# Sequence changes in a nanobody against the DUF370 domain-containing protein of Schwartzia succinivorans

The target is the DUF370 domain-containing protein from Schwartzia succinivorans, and the binder is a nanobody. All structures and outcomes here are computed, not measured, so every effect on binding is a model's prediction. Residues are numbered sequentially along each chain as shown, not by an antibody scheme.

Target: MFLHIGGDYSVAFADILSIHDYEKTVKNAANRDFLEKRRESIIDISDSEPKSIIVTPDKLYISAISTLTLKGRMEKWMK

Starting nanobody, the first current lead: QVQLVESGGGSVQAGGSLRLSCAASGNASILNQMGWFRQGPGKEREGVASIRTSDGRTYYTDSVKGRFTISQDNAKNTIYLQMNSLKPEDTAMYFCAGSFLVHYGVLEEDFVYYWGRGTQVTVSS

Computed backbone of the complex, before any changes:
């Protein structure tokens, strides 16, 4: 099962470690420091306002799809 | 591991034009947003213009809209600032800025991880 996360990108549900609101995440200095250490793993796939960051073991994706939308889609699969 | 080098600064009379360049070297592919800041005499440094490197989307502060144009050449890892209709109030040290993060708008200083040394722009009346 794959979640579409924007553009031409989809991620297997099993690989999703967490999904976060982008703006709230990057406003926090400790979170920015964490992201800096992983800066080579970040892929900006947002083609408009960045709304979420999707964390996987290999990559962190910046997406224009909201956390509410992404989590809502995933929760429907879990019913 | 990323170095930013500005060029193109100088002195012009009011109404004139200048074009700034900023070349990124090293691991420049991590830069997801680049932009220009400026600091005038006795003022805080402020964001002027930004560009998202992935899609070329641009943002401008209100005081420069219609006069300044930011652009990029991804093949050269370089951004430009075309400054037209210059005013004495545009006199500042201009800094190239880069981030692995993106912001919806002109880059904020807290998002900037890579700074150039700056290039002086002086606009005389």
């Amino acid at each position: 099962m794959f979640l579409h996360i924007g553009g031409d990108y989809s991620v297997a549900f099993a690989d999703i470690l967490s999904i976060h609101d982008y703006e709230k995440t990057v406003k926090n200095a400790a979170n920015r420091d964490f992201l800096e250490k992983r800066r080579e793993s970040i892929i900006d796939i947002s083609d408009s306002e960045p709304k979420s960051i999707i964390v996987t073991p290999d990559k962190l994706y910046i997406s224009a799809i909201s956390t509410l939308t992404l989590k809502g889609r995933m929760e429907k699969w879990m019913k | 591991q990323v170095q930013l080098v500005e060029s193109g600064g100088g002195s012009v009379q009011a109404g004139g034009s200048l074009r700034l360049s900023c070349a990124a070297s090293g691991n420049a592919s991590i830069l997801n947003q680049m932009g220009w800041f400026r600091q005038g005499p006795g003022k805080e440094r402020e964001g002027v213009a930004s560009i998202r490197t992935s899609d070329g989307r641009t943002y401008y502060t209100d005081s420069v809209k219609g006069r300044f144009t930011i652009s990029q050449d991804n093949a050269k890892n370089t951004i430009y600032l075309q400054m037209n209709s210059l005013k004495p109030e545009d006199t500042a040290m201009y800094f190239c800025a880069g981030s692995f993060l993106v912001h919806y708008g002109v880059l904020e200083e807290d998002f900037v991880y890579y700074w150039g040394r700056g290039t002086q722009v002086t606009v005389s009346s």

## Tyr104Glu and Phe111Leu

The mutant carrying Tyr104Glu and Phe111Leu is predicted to bind much worse than the starting design, which stays the current lead. Both positions are in CDR3. In the lead, Tyr104 lies against target residues Ser48, Glu49 and Pro50, while Phe111 touches target Val26. The model finds no reliable placement for the mutant. Glu104 would bring a negative charge close to target Glu49, a likely source of repulsion, but the pair cannot be separated.

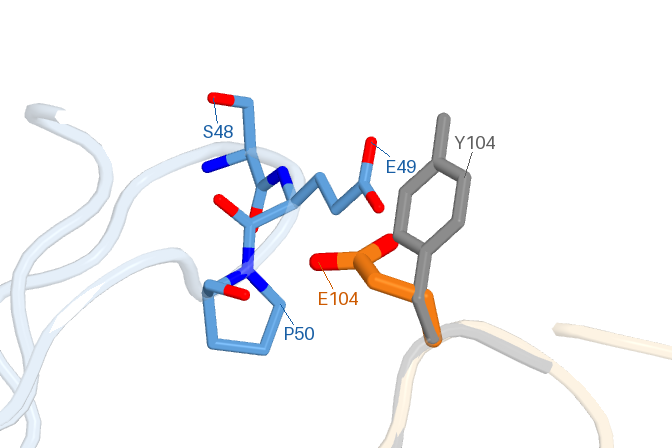
Tyr104Glu laid onto the earlier design's pose, near target Ser48, Glu49 and Pro50 (old side chain gray, new one orange, target residues blue). These views use one predicted model apiece and draw its polar contacts as dashes; some don't hold up in repeat predictions, and the text doesn't count them.

## Ile30Val and Glu108Lys

With Ile30Val in CDR1 and Glu108Lys in CDR3, the mutant is predicted to bind better, and it becomes the current lead. Val30 keeps the contacts of Ile30 with target Arg39 and Glu40, and position 108 has no steady target contact before or after. Elsewhere, binder Phe111 now also meets target Arg32 and Tyr113 hydrogen-bonds to target Asp33, while Leu101 loses Leu35 and Tyr104 loses Pro50. These mixed shifts do not clearly explain the gain, nor do they show which change matters.

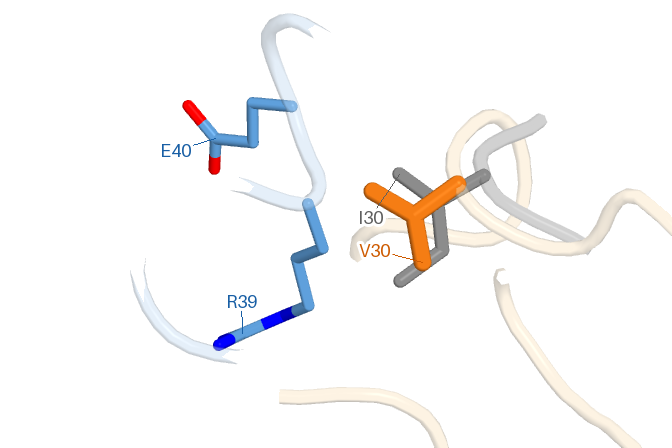
Ile30Val beside target Arg39 and Glu40.

## Val102Leu and Tyr113Glu

The predicted effect of combining Val102Leu and Tyr113Glu is strongly negative, so neither change is kept. In the lead, Val102 in CDR3 forms a backbone hydrogen bond to target Tyr22 and nestles among Tyr22, Asp44, Pro50 and Ile62. Tyr113, also in CDR3, hydrogen-bonds to target Asp33 and rests on Glu36. No trustworthy pose emerges for the mutant. Glu113 would face two target acids, so charge repulsion may contribute; the share due to Leu102 is unknown.

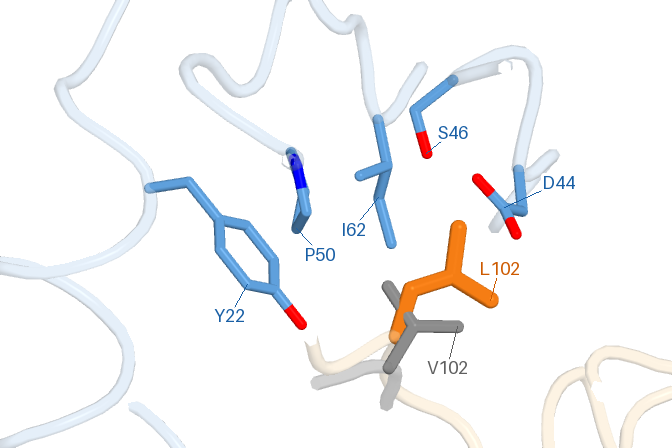
Val102Leu laid onto the earlier design's pose, with target Tyr22, Asp44, Ser46, Pro50 and Ile62.

## Val30Ala and Tyr104Phe

Val30Ala together with Tyr104Phe is predicted to bind much worse, and the current lead is unchanged. Val30 covers part of target Arg39 and Glu40, and Tyr104 sits on Ser48 and Glu49. The mutant's binding pose is too uncertain to read new contacts from. Alanine is smaller than valine and offers less surface for packing, which may weaken the CDR1 contact. Phe104 keeps the aromatic ring and loses only the hydroxyl, so its part in the result is unclear.

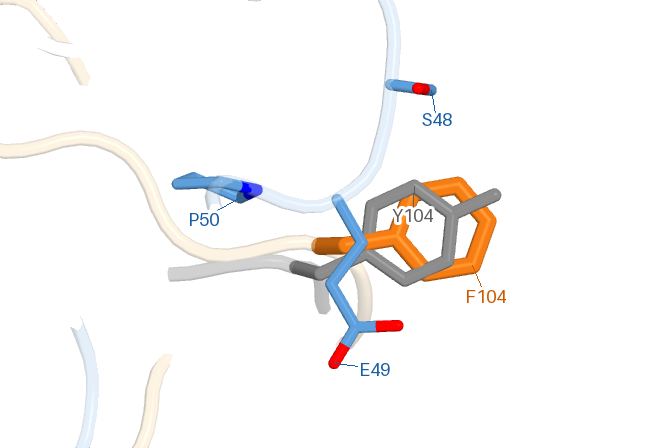
Tyr104Phe near target Ser48, Glu49 and Pro50.

## Phe100Leu and Leu101Tyr

For the mutant with Phe100Leu and Leu101Tyr, neighbors in CDR3, binding is predicted to be much worse; the lead stays as it was. Phe100 in the lead spreads over target Leu35, Glu36, Arg39 and Ile42, and Leu101 contacts Arg32. With both replaced, the model no longer places the binder with confidence. Leucine lacks phenylalanine's aromatic ring, so weaker packing at position 100 is one plausible cause, though Tyr101 could be equally responsible.

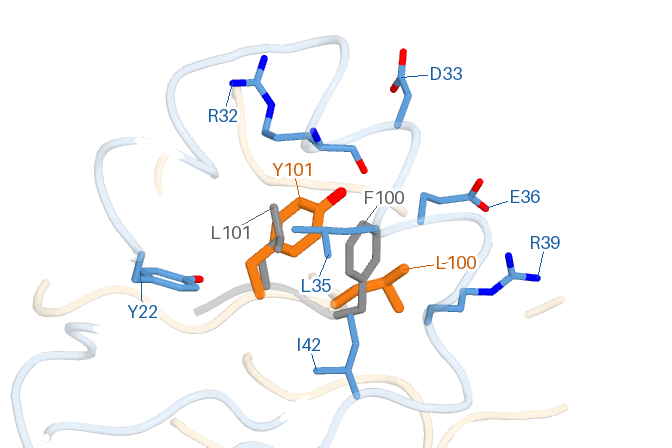
Phe100Leu and Leu101Tyr laid onto the earlier design's pose, among target Tyr22, Arg32, Asp33, Leu35, Glu36, Arg39 and Ile42.

## Leu101Glu and Tyr104Pro

Leu101Glu plus Tyr104Pro gives a mutant predicted to bind much worse, and it is set aside. Leu101 packs against target Arg32 in the lead, and Tyr104 against Ser48 and Glu49. Neither contact can be traced in the mutant, whose pose is unreliable. A glutamate near Arg32 might look favorable on charge alone, so charge does not account for the loss. Proline stiffens the backbone, which may disturb the CDR3 loop, but the effects remain combined.

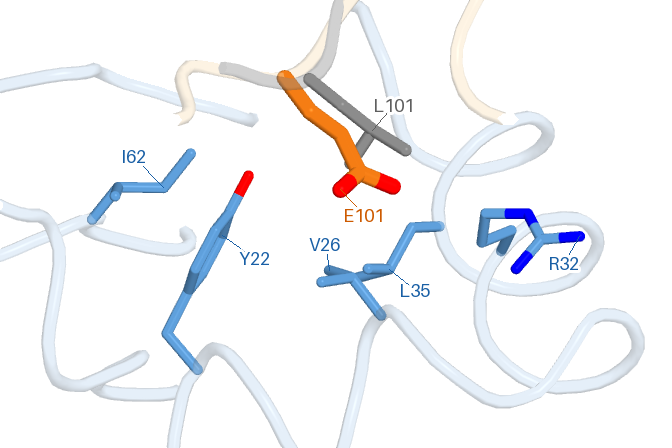
Leu101Glu laid onto the earlier design's pose, with target Tyr22, Val26, Arg32, Leu35 and Ile62.

## Asn32Asp and Arg52Gly

The mutant with Asn32Asp in CDR1 and Arg52Gly in CDR2 is predicted to bind much worse than the current lead, which is retained. Asn32 packs on target Asp44. Arg52 does more: it forms a salt bridge with Asp44, a hydrogen bond to Ser46, and others to the backbone of Ser46 and Ser48. The mutant yields no dependable pose. Together, the changes remove a positive charge and add a negative one near Asp44, which plausibly turns attraction into repulsion.

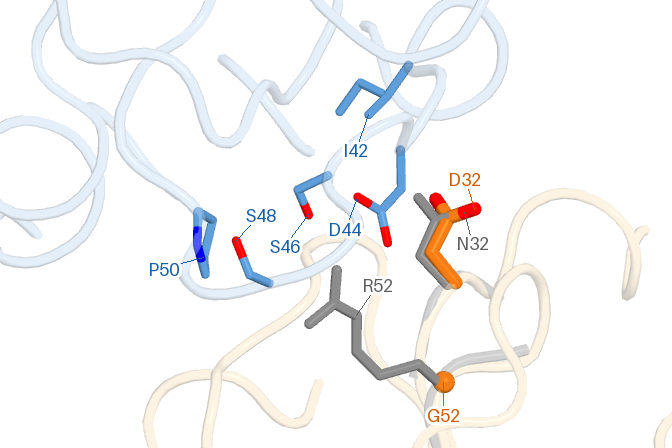
Asn32Asp and Arg52Gly laid onto the earlier design's pose, near target Ile42, Asp44, Ser46, Ser48 and Pro50.

## Tyr104Phe and Tyr113Thr

Tyr104Phe returns, now beside Tyr113Thr, and this mutant too is predicted to bind much worse; the lead does not change. Tyr104 contacts target Ser48 and Glu49, while Tyr113 hydrogen-bonds to Asp33 and packs on Glu36. Once again the modelled pose cannot be trusted. Threonine is much smaller than tyrosine and has no ring to lay on Glu36, a possible reason for the loss. Phe104 has not yet been seen without a partner change.

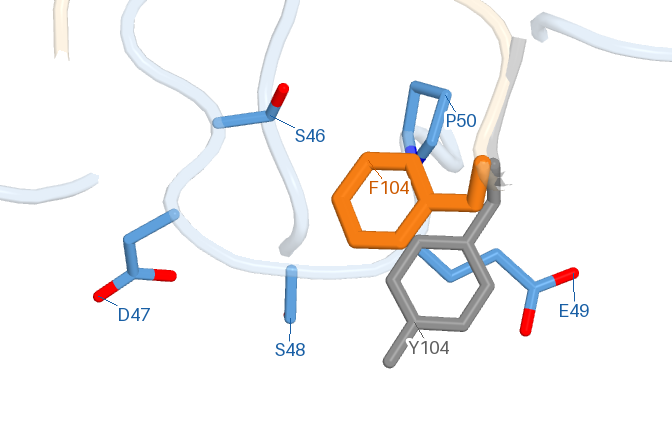
Tyr104Phe laid onto the earlier design's pose, with target Ser46, Asp47, Ser48, Glu49 and Pro50.

## Asp55Thr and Phe111Glu

Carrying Asp55Thr in CDR2 and Phe111Glu in CDR3, the mutant is predicted to bind better and becomes the current lead. Asp55 only grazes target Ser46 and Asp47; Thr55 packs on Asp47. Removing one of two nearby acids probably eases repulsion there. Glu111 gives up Phe111's contacts with Val26 and Arg32 and finds no steady replacement. Elsewhere, binder Asn27 packs on target Glu40, Ser54 hydrogen-bonds to the backbone of Asp44, and Leu101 reaches Val26, while Tyr113 loses its bond to Asp33. Credit cannot be divided between the two changes.

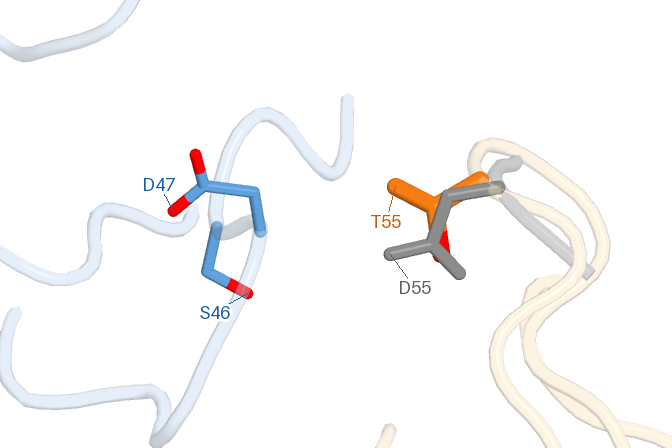
Asp55Thr beside target Ser46 and Asp47.

## Phe100Trp and Tyr104Asp

Phe100Trp with Tyr104Asp is predicted to bind much worse, so the lead holds. Here the pose is clear. Trp100 keeps all of Phe100's contacts, with target Leu35, Glu36, Arg39 and Ile42. Asp104 still touches Ser48 and Glu49 and even gains a hydrogen bond to the backbone of Glu49. Yet binder Ser54 loses a hydrogen bond to Asp44, Thr55 leaves Asp47 and Leu101 leaves Arg32. An acid at 104 beside Glu49 may also be unfavorable, although Trp100 is not cleared.

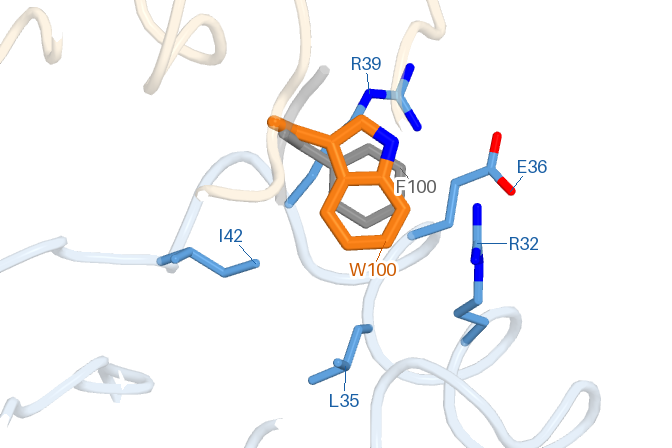
Phe100Trp among target Arg32, Leu35, Glu36, Arg39 and Ile42.

## Val102Thr

Val102Thr, made alone, is predicted to bind much worse, and the current lead stands. Val102 combines its backbone hydrogen bond to target Tyr22 with packing on Tyr22, Asp44, Pro50 and Ile62. With threonine, the model offers no confident arrangement. The two side chains are similar in size, but threonine is more polar, so the likely problem is a hydroxyl placed in a largely nonpolar pocket. This time no second change shares the blame.

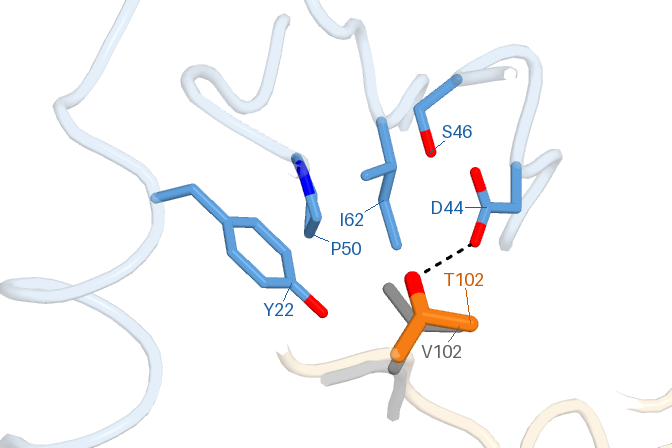
Val102Thr with target Tyr22, Asp44, Ser46, Pro50 and Ile62.

## Asn32Asp

Tested by itself, Asn32Asp has a strongly negative predicted effect and is not carried forward. Asn32 packs on target Asp44 in the lead, and the mutant has no pose worth interpreting. Asparagine and aspartate are nearly the same size, so the added negative charge near Asp44 is the probable cause. The change alone is enough to spoil the predicted binding, which leaves the separate effect of Arg52Gly in the earlier pair unknown.

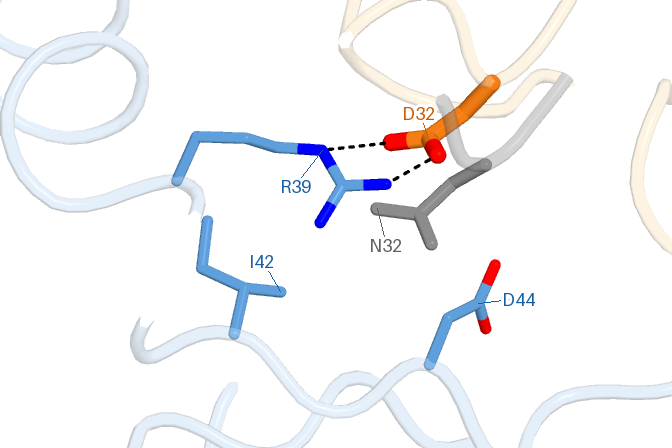
Asn32Asp near target Arg39, Ile42 and Asp44.

## Thr55Ser

Thr55Ser is predicted to bind better, and the mutant becomes the current lead. The change sits in CDR2, where Thr55 packs on target Asp47 and Ser55 does the same. Serine is smaller by one methyl group and keeps the hydroxyl. The contacts do not explain the gain; they show only that the smaller side chain preserves this one.

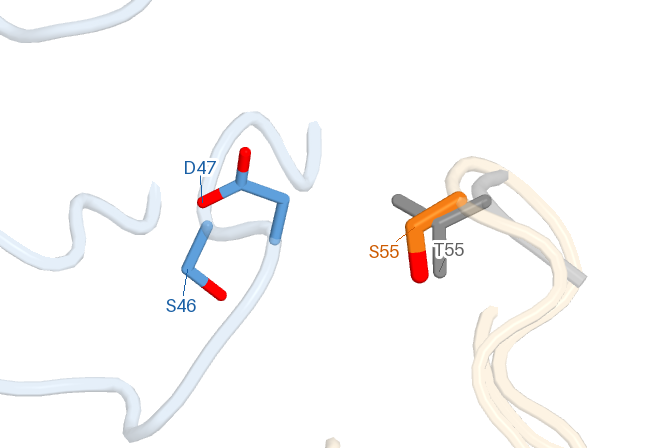
Thr55Ser beside target Ser46 and Asp47.

## Ser54Asp

Next door in CDR2, Ser54Asp is predicted to bind much worse, and the lead is kept. Ser54 hydrogen-bonds to target Asp44, both to its side chain and to its backbone. The mutant has no convincing pose. Aspartate puts a negative charge against Asp44, so repulsion is the likely reason.

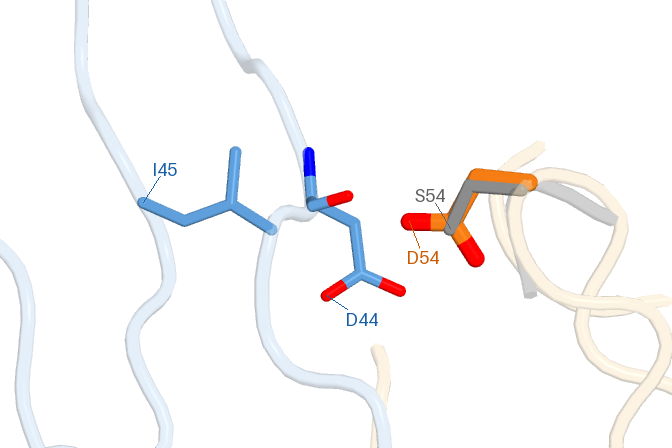
Ser54Asp laid onto the earlier design's pose, near target Asp44 and Ile45.

## Val30Glu and Ser54Asp

Val30Glu combined with Ser54Asp is also predicted to bind much worse; the current lead survives. Val30 rests on target Arg39 and Glu40, Ser54 bonds to Asp44, and the mutant's pose is not credible. Ser54Asp is damaging on its own, which could account for the whole result. What Glu30 does, between a basic and an acidic target residue, stays open.

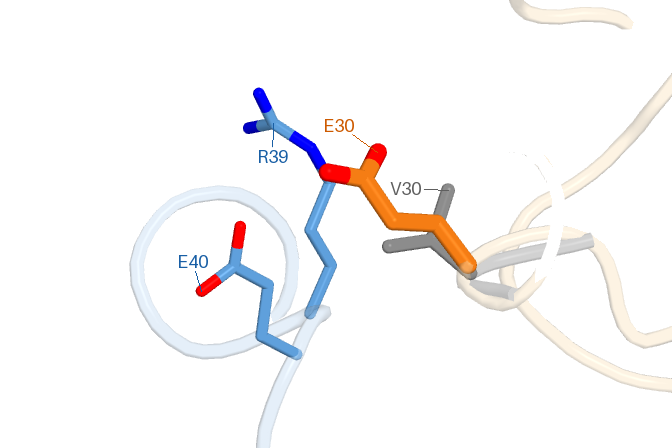
Val30Glu laid onto the earlier design's pose, with target Arg39 and Glu40.

## Asn32Lys and Lys108Glu

The mutant with Asn32Lys and Lys108Glu is predicted to bind about as well as the current lead, which is therefore not replaced. Lys32 trades packing on target Asp44 for packing on Ile42 and a hydrogen bond to its backbone. Position 108 still has no steady contact, and binder Leu101 loses Arg32. A positive charge in this acidic neighborhood seems tolerable where a negative one is not, though the two changes could also offset each other.

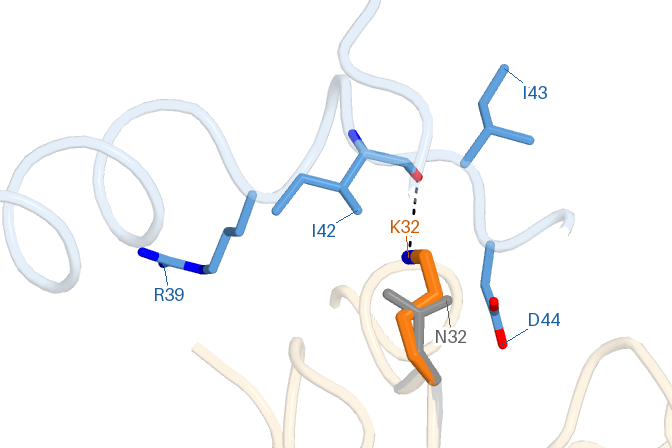
Asn32Lys with target Arg39, Ile42, Ile43 and Asp44.

## Leu101Tyr and Tyr104Trp

Leu101Tyr with Tyr104Trp is predicted to bind much worse, and the lead remains. Tyr101 keeps target Val26 and Arg32 but loses Leu35. Trp104 holds Ser48 and Glu49 and adds Pro50, while binder Ser55 drops its contact with Asp47. Tyrosine is bulkier and more polar than leucine, so it may suit this spot less well. The extra contact from Trp104 does not rescue the pair.

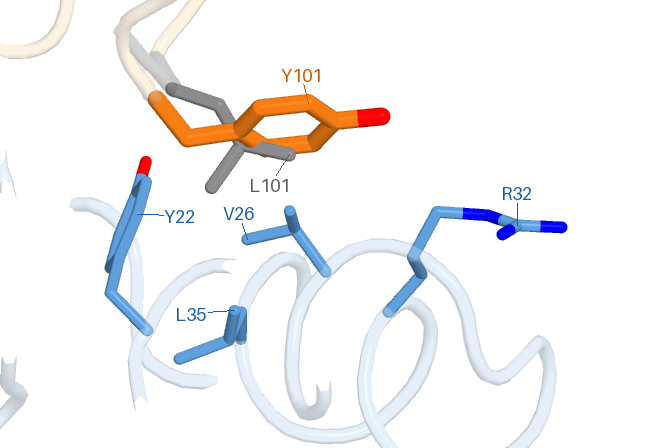
Leu101Tyr with target Tyr22, Val26, Arg32 and Leu35.

## Asn27Tyr and Ser54Lys

Asn27Tyr in CDR1 and Ser54Lys in CDR2 leave predicted binding essentially unchanged, so the current lead stays. Asn27 hydrogen-bonds to and packs on target Glu40; Tyr27 makes only slight contact with it. Lys54 likewise hardly meets Asp44, where Ser54 forms hydrogen bonds. Losing those bonds costs little overall, which fits repulsion as the main fault of Asp54.

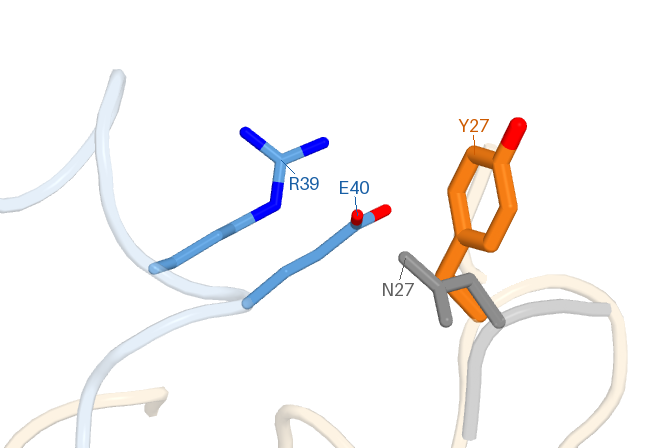
Asn27Tyr near target Arg39 and Glu40.

## Phe100Leu and Val102Tyr

Phe100Leu and Val102Tyr together are predicted to bind much worse, and the lead is not displaced. Phe100 covers target Leu35, Glu36, Arg39 and Ile42; Val102 fills the site formed by Tyr22, Asp44, Pro50 and Ile62. The mutant has no reliable pose. Tyrosine is far larger than valine and may not fit there, but Leu100 could also be at fault.

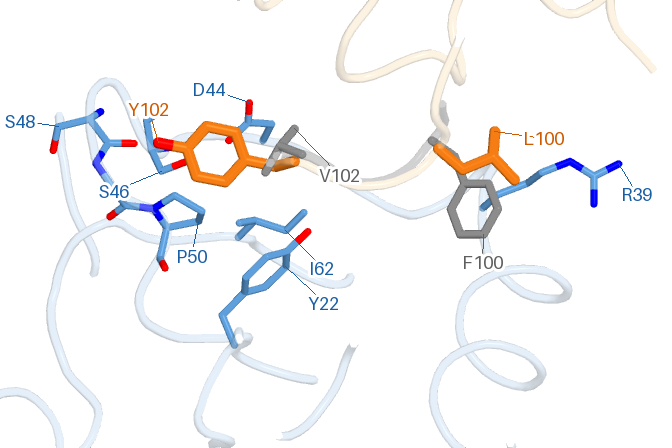
Phe100Leu and Val102Tyr laid onto the earlier design's pose, among target Tyr22, Arg39, Asp44, Ser46, Ser48, Glu49, Pro50 and Ile62.

## The final design

The best design is the Thr55Ser mutant. Relative to the start it carries Ile30Val, Asp55Ser, Glu108Lys and Phe111Glu, and it is predicted to bind much better.

Final nanobody: QVQLVESGGGSVQAGGSLRLSCAASGNASVLNQMGWFRQGPGKEREGVASIRTSSGRTYYTDSVKGRFTISQDNAKNTIYLQMNSLKPEDTAMYFCAGSFLVHYGVLKEDEVYYWGRGTQVTVSS

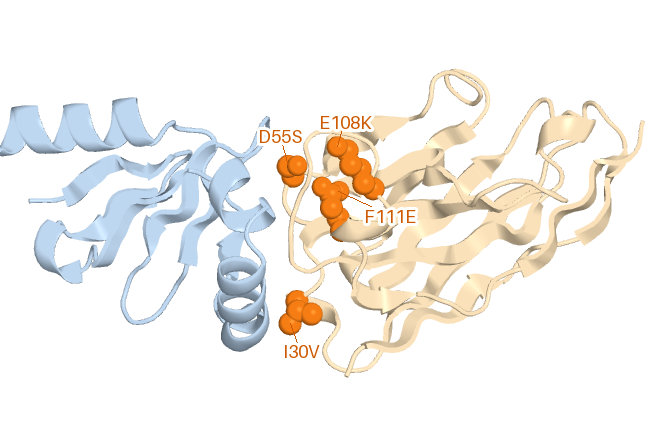
The whole final complex, with the target pale blue, the binder pale orange and the side chains that differ from the start as orange spheres.

## What this target wants from a binder

The predictions favor a nonpolar CDR3 core. Val102 is the best supported position: threonine alone is harmful, and leucine and tyrosine fail in pairs. Phe100, on target Leu35, Glu36, Arg39 and Ile42, and Leu101, on Val26, Arg32 and Leu35, also look best left alone, although every replacement there came with another change. The same doubt applies to Tyr104 and Tyr113. At 104, even phenylalanine and tryptophan appear only in losing pairs.

Around target Asp44, the predictions favor neutral or positive side chains. Aspartate at binder position 32 or 54 is harmful by itself, while lysine at either is tolerated in a pair. Arg52, with its salt bridge to Asp44, is worth keeping, though its loss was tested only alongside Asn32Asp. Arg57, which hydrogen-bonds to the backbone of Asp47, and Tyr114, which hydrogen-bonds to Arg39, were never varied, so their importance is inferred from contacts alone.

At position 55, facing target Asp47, a small hydroxyl side chain is favored, serine over threonine. Valine suits position 30, while alanine and glutamate there appear only in losing pairs. The edge of the interface is more forgiving: position 111 accepts glutamate in an improved pair, and position 108 makes no steady contact with either charge. Above all, the predictions advise against adding acids next to the target's own, and against trading a well-packed CDR3 side chain for one of different size or polarity.